Designing a nanobody against a Paenisporosarcina monooxygenase

The target, an antibiotic biosynthesis monooxygenase from Paenisporosarcina: MIIIHAKFQLQADQEQAFLEEIRQLITGSRAESANFSYDLMKDTENEYVYTMVEVWADLAGVESHNKSDHYISFVGKAPQYLARPLDVKVYESKEI

The starting nanobody: QVQLQESGGGLVQAGGSLRLSCAASGRIDFIVRMGWYRQAPGKERELVATIILGGMIFYADSVRGRFTIARDNAKNTVYLQMNSLNPEDTAVYYCNAGVFSSRRGSNYDYWGQGTQVTVSS

Residues are numbered sequentially along each chain, without an antibody numbering scheme. The site spans the target's helical residues from Leu59 to Pro79, a loop from Leu82 to Leu86, and the strand that follows it to Glu92. The nanobody's CDR1 and CDR2 meet the helices, CDR2 also covers the loop, and CDR3 runs beside the strand.

Every structure and binding verdict here comes from computation, not measurement. Each step modifies the parent sequence, the best design so far, and is compared with it.

Step 1. Phe30Leu/Phe58Ser. The binder's Phe30, in CDR1, rests on the target's Leu59, Val62 and Glu63, while Phe58, in CDR2, covers target residues Leu82 to Pro85. Under these replacements, predicted binding is far worse. The model finds no reliable placement for the binder. Removing both rings probably costs too much buried surface, though their effects cannot be separated.

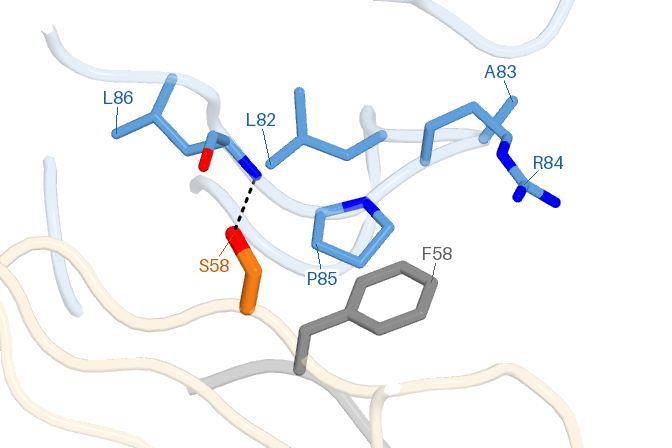
Phe58Ser beside target Leu82 to Leu86, with the old side chain gray, the new one orange and target residues blue. Throughout, dashed lines are the polar contacts of just the one model drawn; the text counts only contacts that most of the models share.

Step 2. Phe100Met/Ser106Leu. In CDR3, Phe100 contacts the target's Leu59 and Val90 to Glu92, and Ser106 grazes target Val90 and Tyr91. The computed verdict is an equivalent binder, so the parent stays. Met100 keeps only target Val90 and Glu92, and Leu106 makes no lasting contact. The contacts don't explain why this thinner interface fares as well.

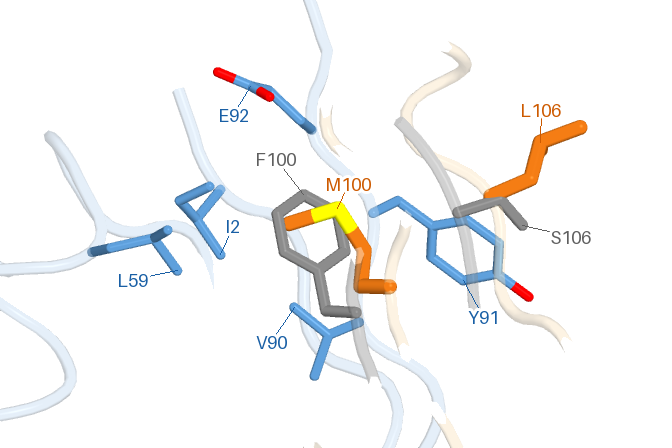
Phe100Met/Ser106Leu near target Leu59 and Val90 to Glu92.

Step 3. Val99Ile/Ser106Ala/Asn107Glu. Of these CDR3 residues, Val99 has no steady contact, Ser106 is peripheral, and Asn107 lies against the target's Lys89 and Val90, hydrogen bonding to the latter's backbone. Predicted affinity is essentially unaltered, and the parent is retained. Glu107 only brushes the strand, while Ile99 and Ala106 stay clear, suggesting that the hydrogen bond is dispensable.

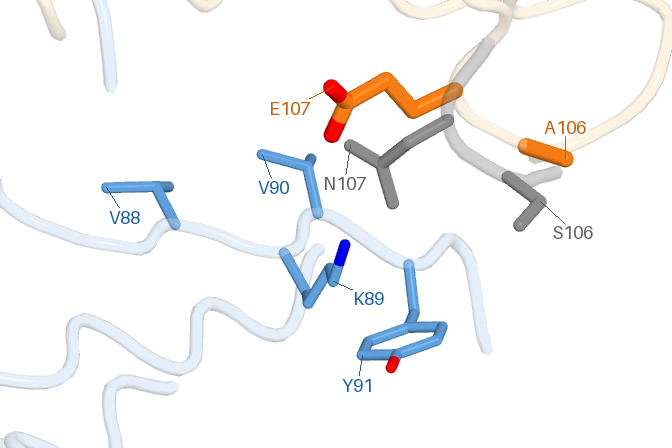
Asn107Glu and Ser106Ala beside target Val88 to Tyr91.

Step 4. Thr50Ser/Phe58Leu/Ser106Ala. The binder's Thr50, in CDR2, skims the target's Pro85, Phe58 covers the same loop, and Ser106 borders the strand. Following these replacements, the modelled complex shows severely impaired binding. No dependable pose emerges. Ser106Ala was tolerated in step 3, so suspicion falls on CDR2, where leucine may be a poor substitute for a flat ring.

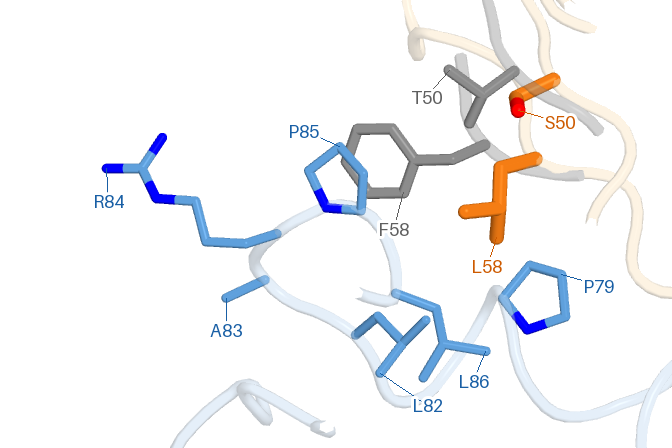
Phe58Leu and Thr50Ser near target Pro79 and Leu82 to Leu86.

Step 5. Phe30Gln/Ile52Asn/Gly55Pro. Phe30 sits on the target's helix; in CDR2, Ile52 contacts target Leu86 and Val88, and Gly55 grazes target Val75. With these in place, the target is predicted to be engaged far worse than by the parent. The binder has no trustworthy position. Lost hydrophobic contact or a proline-strained CDR2 could each be responsible.

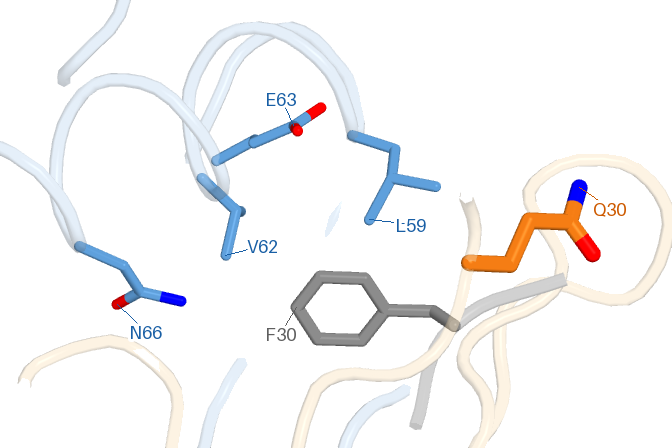
Phe30Gln facing target Leu59, Val62, Glu63 and Asn66.

Step 6. Leu53Arg/Asn107Met. Leu53, in CDR2, touches the target's Val88 and hydrogen bonds through its backbone to target Tyr71; Asn107 still lies along the strand. This binder is predicted to outbind the parent and takes its place. Arg53 keeps those contacts, reaches target Ile4, and adds a salt bridge to target Glu54 and a hydrogen bond to target Asn66. Met107 retains the strand contacts without the hydrogen bond. Arginine's long stem and charged tip plausibly suit this partly greasy, partly acidic spot, but neither replacement is tested alone.

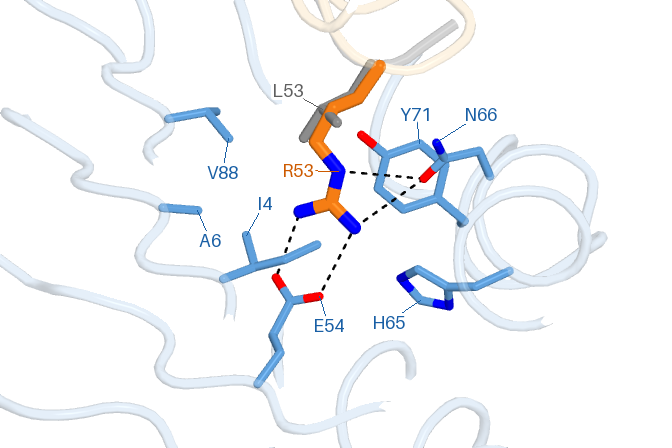
Leu53Arg among target Ile4, Glu54, Asn66, Tyr71 and Val88.

Step 7. Ile57Phe/Gly98Glu/Ser106Gly. Ile57, in CDR2, just reaches the target's Pro79; in CDR3, Gly98 has no steady contact and Ser106 skims target Val90. Under this trio, computed binding is better, and all are carried forward. Phe57 settles against Pro79, as aromatic rings often do with proline. Glu98 grazes target Val88, and Gly106 stays clear. The binder's Arg33 gains a hydrogen bond to the target's Leu86 backbone, and Arg53 switches its salt bridge from target Glu54 to Glu63. The gain may reflect this wider resettling.

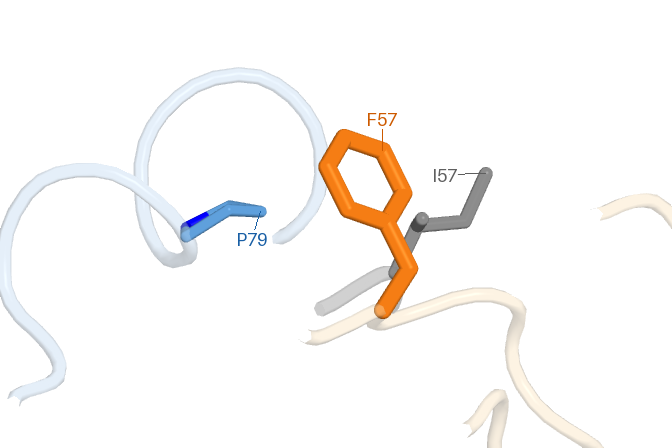
Ile57Phe next to target Pro79.

Step 8. Ile52Thr. The binder's Ile52 now leans on the target's Leu86. The predicted verdict is an improved binder, which becomes the parent sequence. Thr52 keeps that contact, while the binder's Met56 gains target Pro79 and loses target Phe8. A smaller branched side chain may let CDR2 seat better, even though the binder's Glu98 ends up near the like-charged target Asp87.

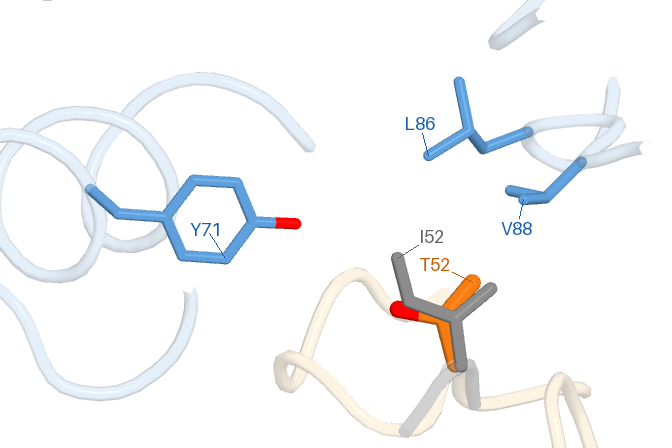
Ile52Thr near target Tyr71, Leu86 and Val88.

Step 9. Phe30Tyr/Arg33Leu. In CDR1, Phe30 contacts the target's Leu59 and Glu63, and Arg33 hydrogen bonds to the backbone of target Leu86. Predicted affinity is badly compromised. The binder moves to a different surface, with Tyr30 bonding to target Glu20 and Leu33 brushing target Arg23, Gln24 and Thr27. Leucine cannot supply arginine's hydrogen bond, which may have helped fix the original pose.

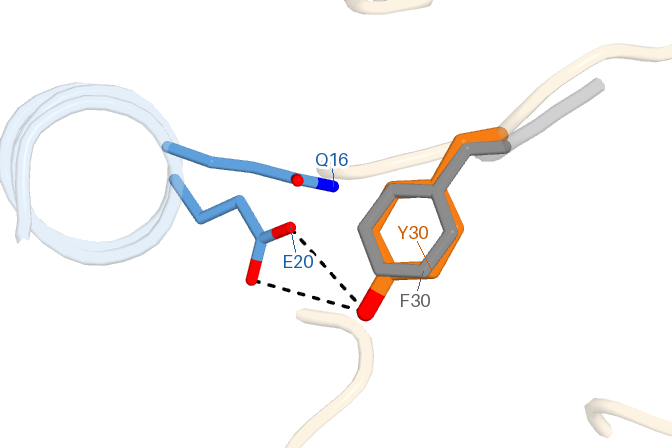
Phe30Tyr near target Gln16 and Glu20, with the old binder laid onto the variant's pose.

Step 10. Ser102Arg/Met107Ile. In CDR3, Ser102 grazes the target's Glu92, and Met107 rests on target Val90. Following this pair, the complex shows impaired binding in the model. Arg102 forms a salt bridge with Glu92, and Ile107 touches target Lys89 and Val90. However, the binder's Val32 loses target Val90 and its Phe100 loses target Leu59, so the new charge pair may not repay the disturbed packing.

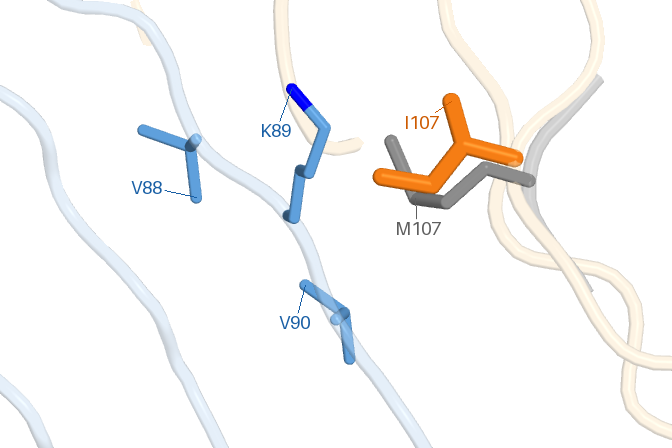
Met107Ile beside target Val88, Lys89 and Val90.

Step 11. Gly54Lys. The binder's Gly54, in CDR2, lies lightly against the target's Asn66, Tyr71 and Val75. With lysine in place, predicted engagement is far poorer than the parent's. The model cannot settle on a pose. There may be no room for a side chain, or the turn may need glycine's flexible backbone.

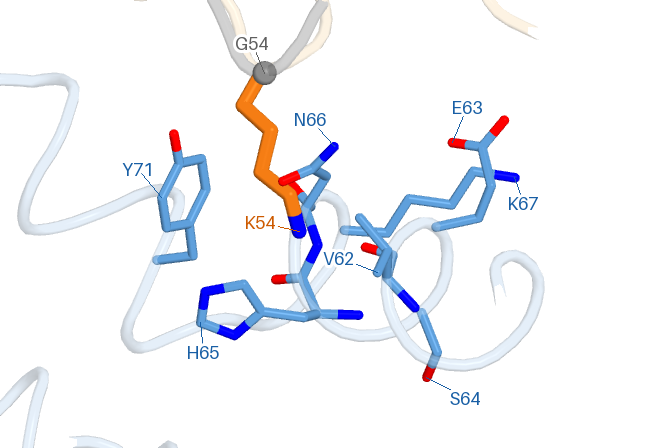
Gly54Lys laid onto the parent's pose, near target Val62 to Lys67 and Tyr71.

Step 12. Phe58Asp. The binder's Phe58 spreads across the target's Leu82, Ala83, Arg84 and Pro85. The variant is expected to underperform the parent by a wide margin. It yields no credible complex, despite the nearby target arginine. This single replacement suggests the loop needs broad nonpolar cover, consistent with steps 1 and 4.

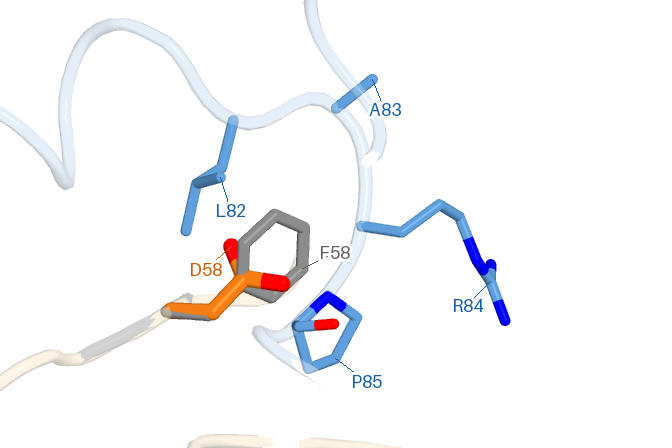
Phe58Asp laid onto the parent's pose, beside target Leu82 to Pro85.

Step 13. Phe30Tyr. The binder's Phe30 lies on the target's Leu59 and Glu63. Under this replacement, predicted binding is about the same, and the parent stays. Tyr30 preserves both contacts and adds a hydrogen bond to Glu63, with no evident benefit. That points to Arg33Leu as the likely source of trouble in step 9.

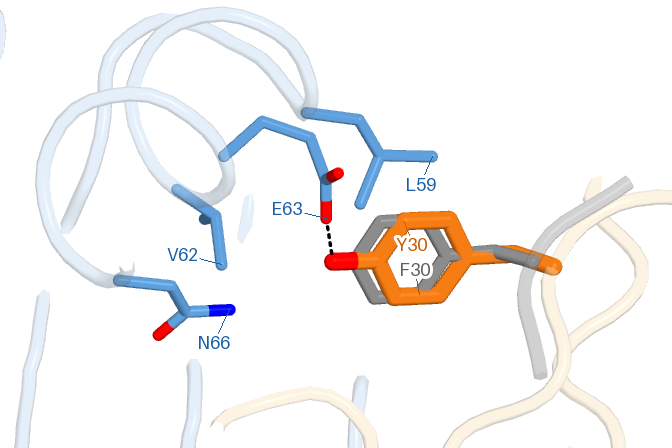
Phe30Tyr facing target Leu59, Val62, Glu63 and Asn66.

Step 14. Gly54Leu. The binder's Gly54 again sits close to the target's Asn66, Tyr71 and Val75. The computed verdict is a greatly impaired binder. Leu54 does press against Asn66 and Tyr71, so contacts alone don't explain the drop. Together with lysine, it implicates bulk or backbone shape more than charge.

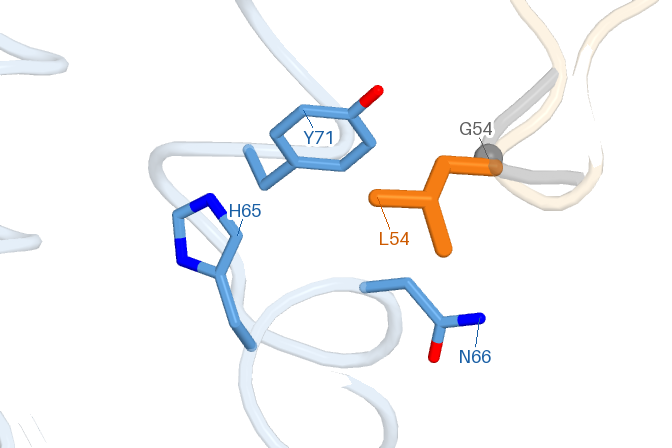
Gly54Leu beside target His65, Asn66 and Tyr71.

Step 15. Phe30Trp. The ring being replaced contacts the target's Leu59 and Glu63. Modelled affinity is effectively unaltered, leaving the parent in place. Trp30 keeps both contacts, adds target Val62 and hydrogen bonds to Glu63, while the binder's Phe100 reaches target Ile2. This patch seems to accept different aromatics without rewarding extra size.

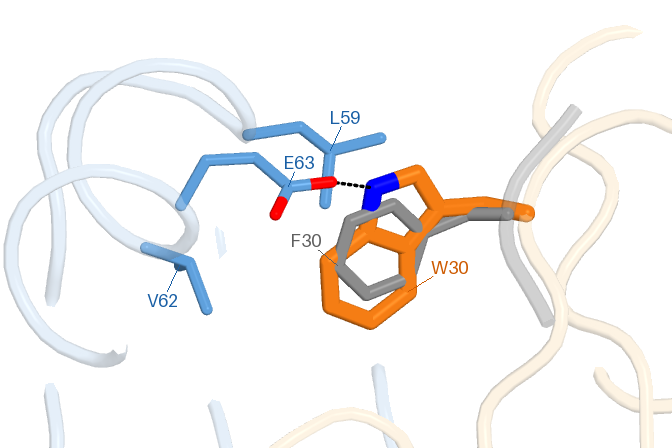
Phe30Trp against target Leu59, Val62 and Glu63.

Step 16. Thr50Phe. The binder's Thr50 makes only glancing contact with the target's Pro85. Following the replacement, the complex shows far weaker predicted binding. No convincing arrangement is found. A large ring probably crowds the target loop or neighboring binder side chains.

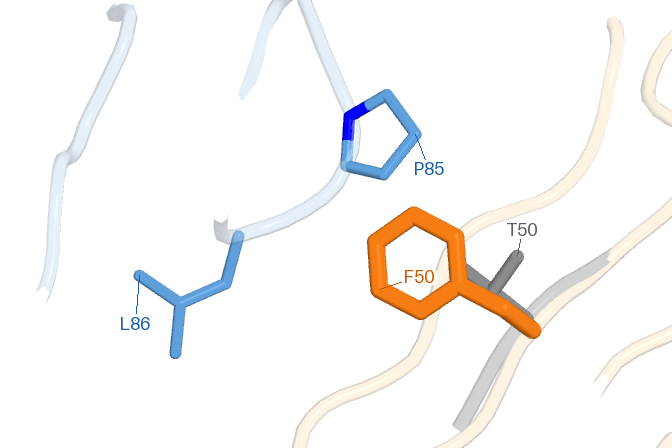
Thr50Phe laid onto the parent's pose, near target Pro85 and Leu86.

Step 17. Phe57Met/Phe100Met. The binder's Phe57 sits on the target's Pro79, and Phe100 spans target Leu59 and Val90 to Glu92. With both methionines in place, the target is predicted to be engaged worse than by the parent. Met57 merely brushes target Pro79 and Leu82, and Met100 keeps only Val90. Since Phe100Met was tolerated in step 2, the cost may come from position 57 or from the changed context.

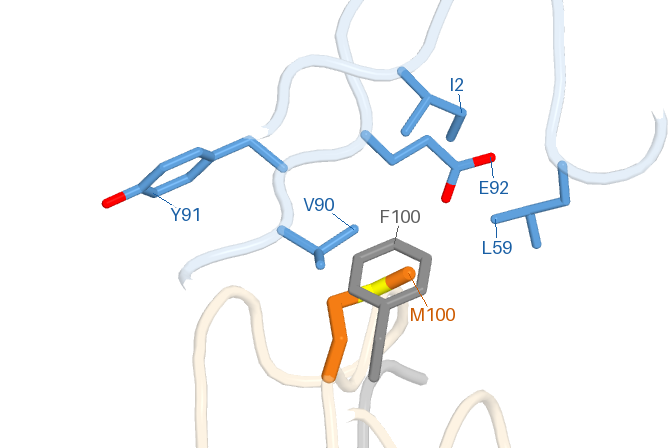
Phe100Met near target Ile2, Leu59 and Val90 to Glu92.

Step 18. Met56Ile. The binder's Met56, in CDR2, nestles among the target's Phe74, Val75, Ala78, Pro79, Leu82 and Leu86. In the prediction, the variant appears to match the parent, which is kept. Ile56 gives up Pro79 and Leu82 but holds the rest, so hydrophobic filling may matter more than exact shape.

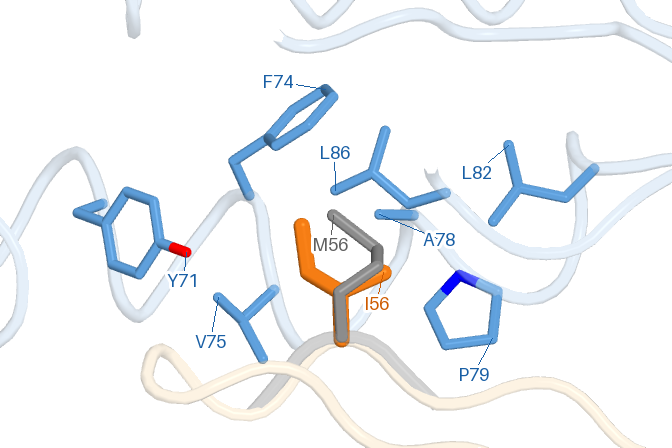
Met56Ile among target Phe74, Val75, Ala78, Pro79, Leu82 and Leu86.

Step 19. Phe100Met/Met107Trp. The binder's Phe100 links the target's Leu59 to the strand, where Met107 also contacts target Val90. Under this pair, predicted binding is far worse. Met100 only skims Val90, and Trp107 lies on target Lys89 and Val90. The binder's Phe30 and Arg53 both lose packing against target Glu63, hinting that the bulky tryptophan, perhaps helped by the missing phenylalanine, shifts the whole binder.

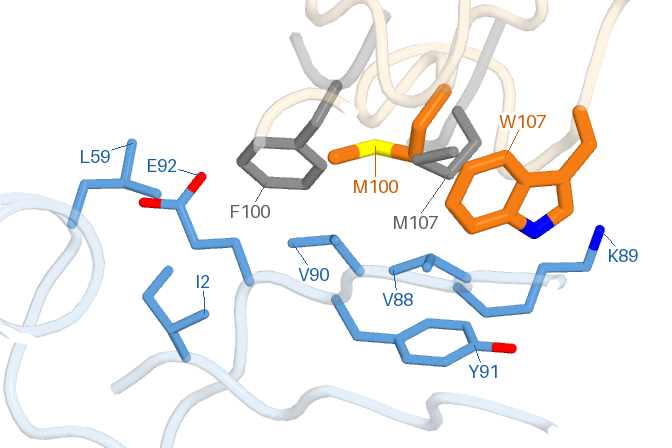
Phe100Met/Met107Trp near target Leu59 and Val88 to Glu92.

The best design is the one from step 8, carrying Ile52Thr/Leu53Arg/Ile57Phe/Gly98Glu/Ser106Gly/Asn107Met. It has a confidently modelled interface and is predicted to bind far better than the starting nanobody.

Its sequence: QVQLQESGGGLVQAGGSLRLSCAASGRIDFIVRMGWYRQAPGKERELVATITRGGMFFYADSVRGRFTIARDNAKNTVYLQMNSLNPEDTAVYYCNAEVFSSRRGGMYDYWGQGTQVTVSS

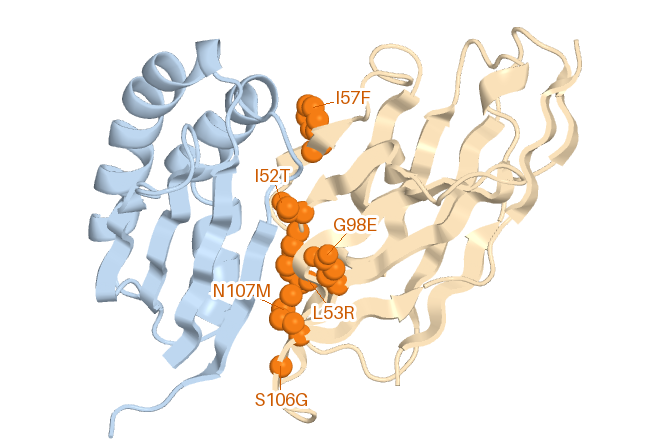
The final complex, with the target pale blue, the binder pale orange and side chains that differ from the start as orange spheres.

For this target, the predictions favor a largely hydrophobic CDR2: Phe58 over the target's Leu82 to Pro85 loop, methionine or isoleucine at 56 against its helix, and probably Phe57 on its Pro79. An aromatic at binder position 30 suits target Leu59 and Glu63, while Phe100 and Met107 cover the strand around target Val90. The favored polar residues are the binder's Arg33, bonding to the target's Leu86 backbone, Arg53, pairing with target Glu63, and Thr52 in preference to isoleucine. The evidence for binder positions 53, 57, 100 and 107 comes only from combined replacements.

The predictions argue against adding a side chain at the binder's Gly54, putting a large ring at 50, or giving up Phe58 or Arg33. Extra hydrogen bonds and salt bridges are no guarantee of better predicted binding, especially when the existing packing loosens around them.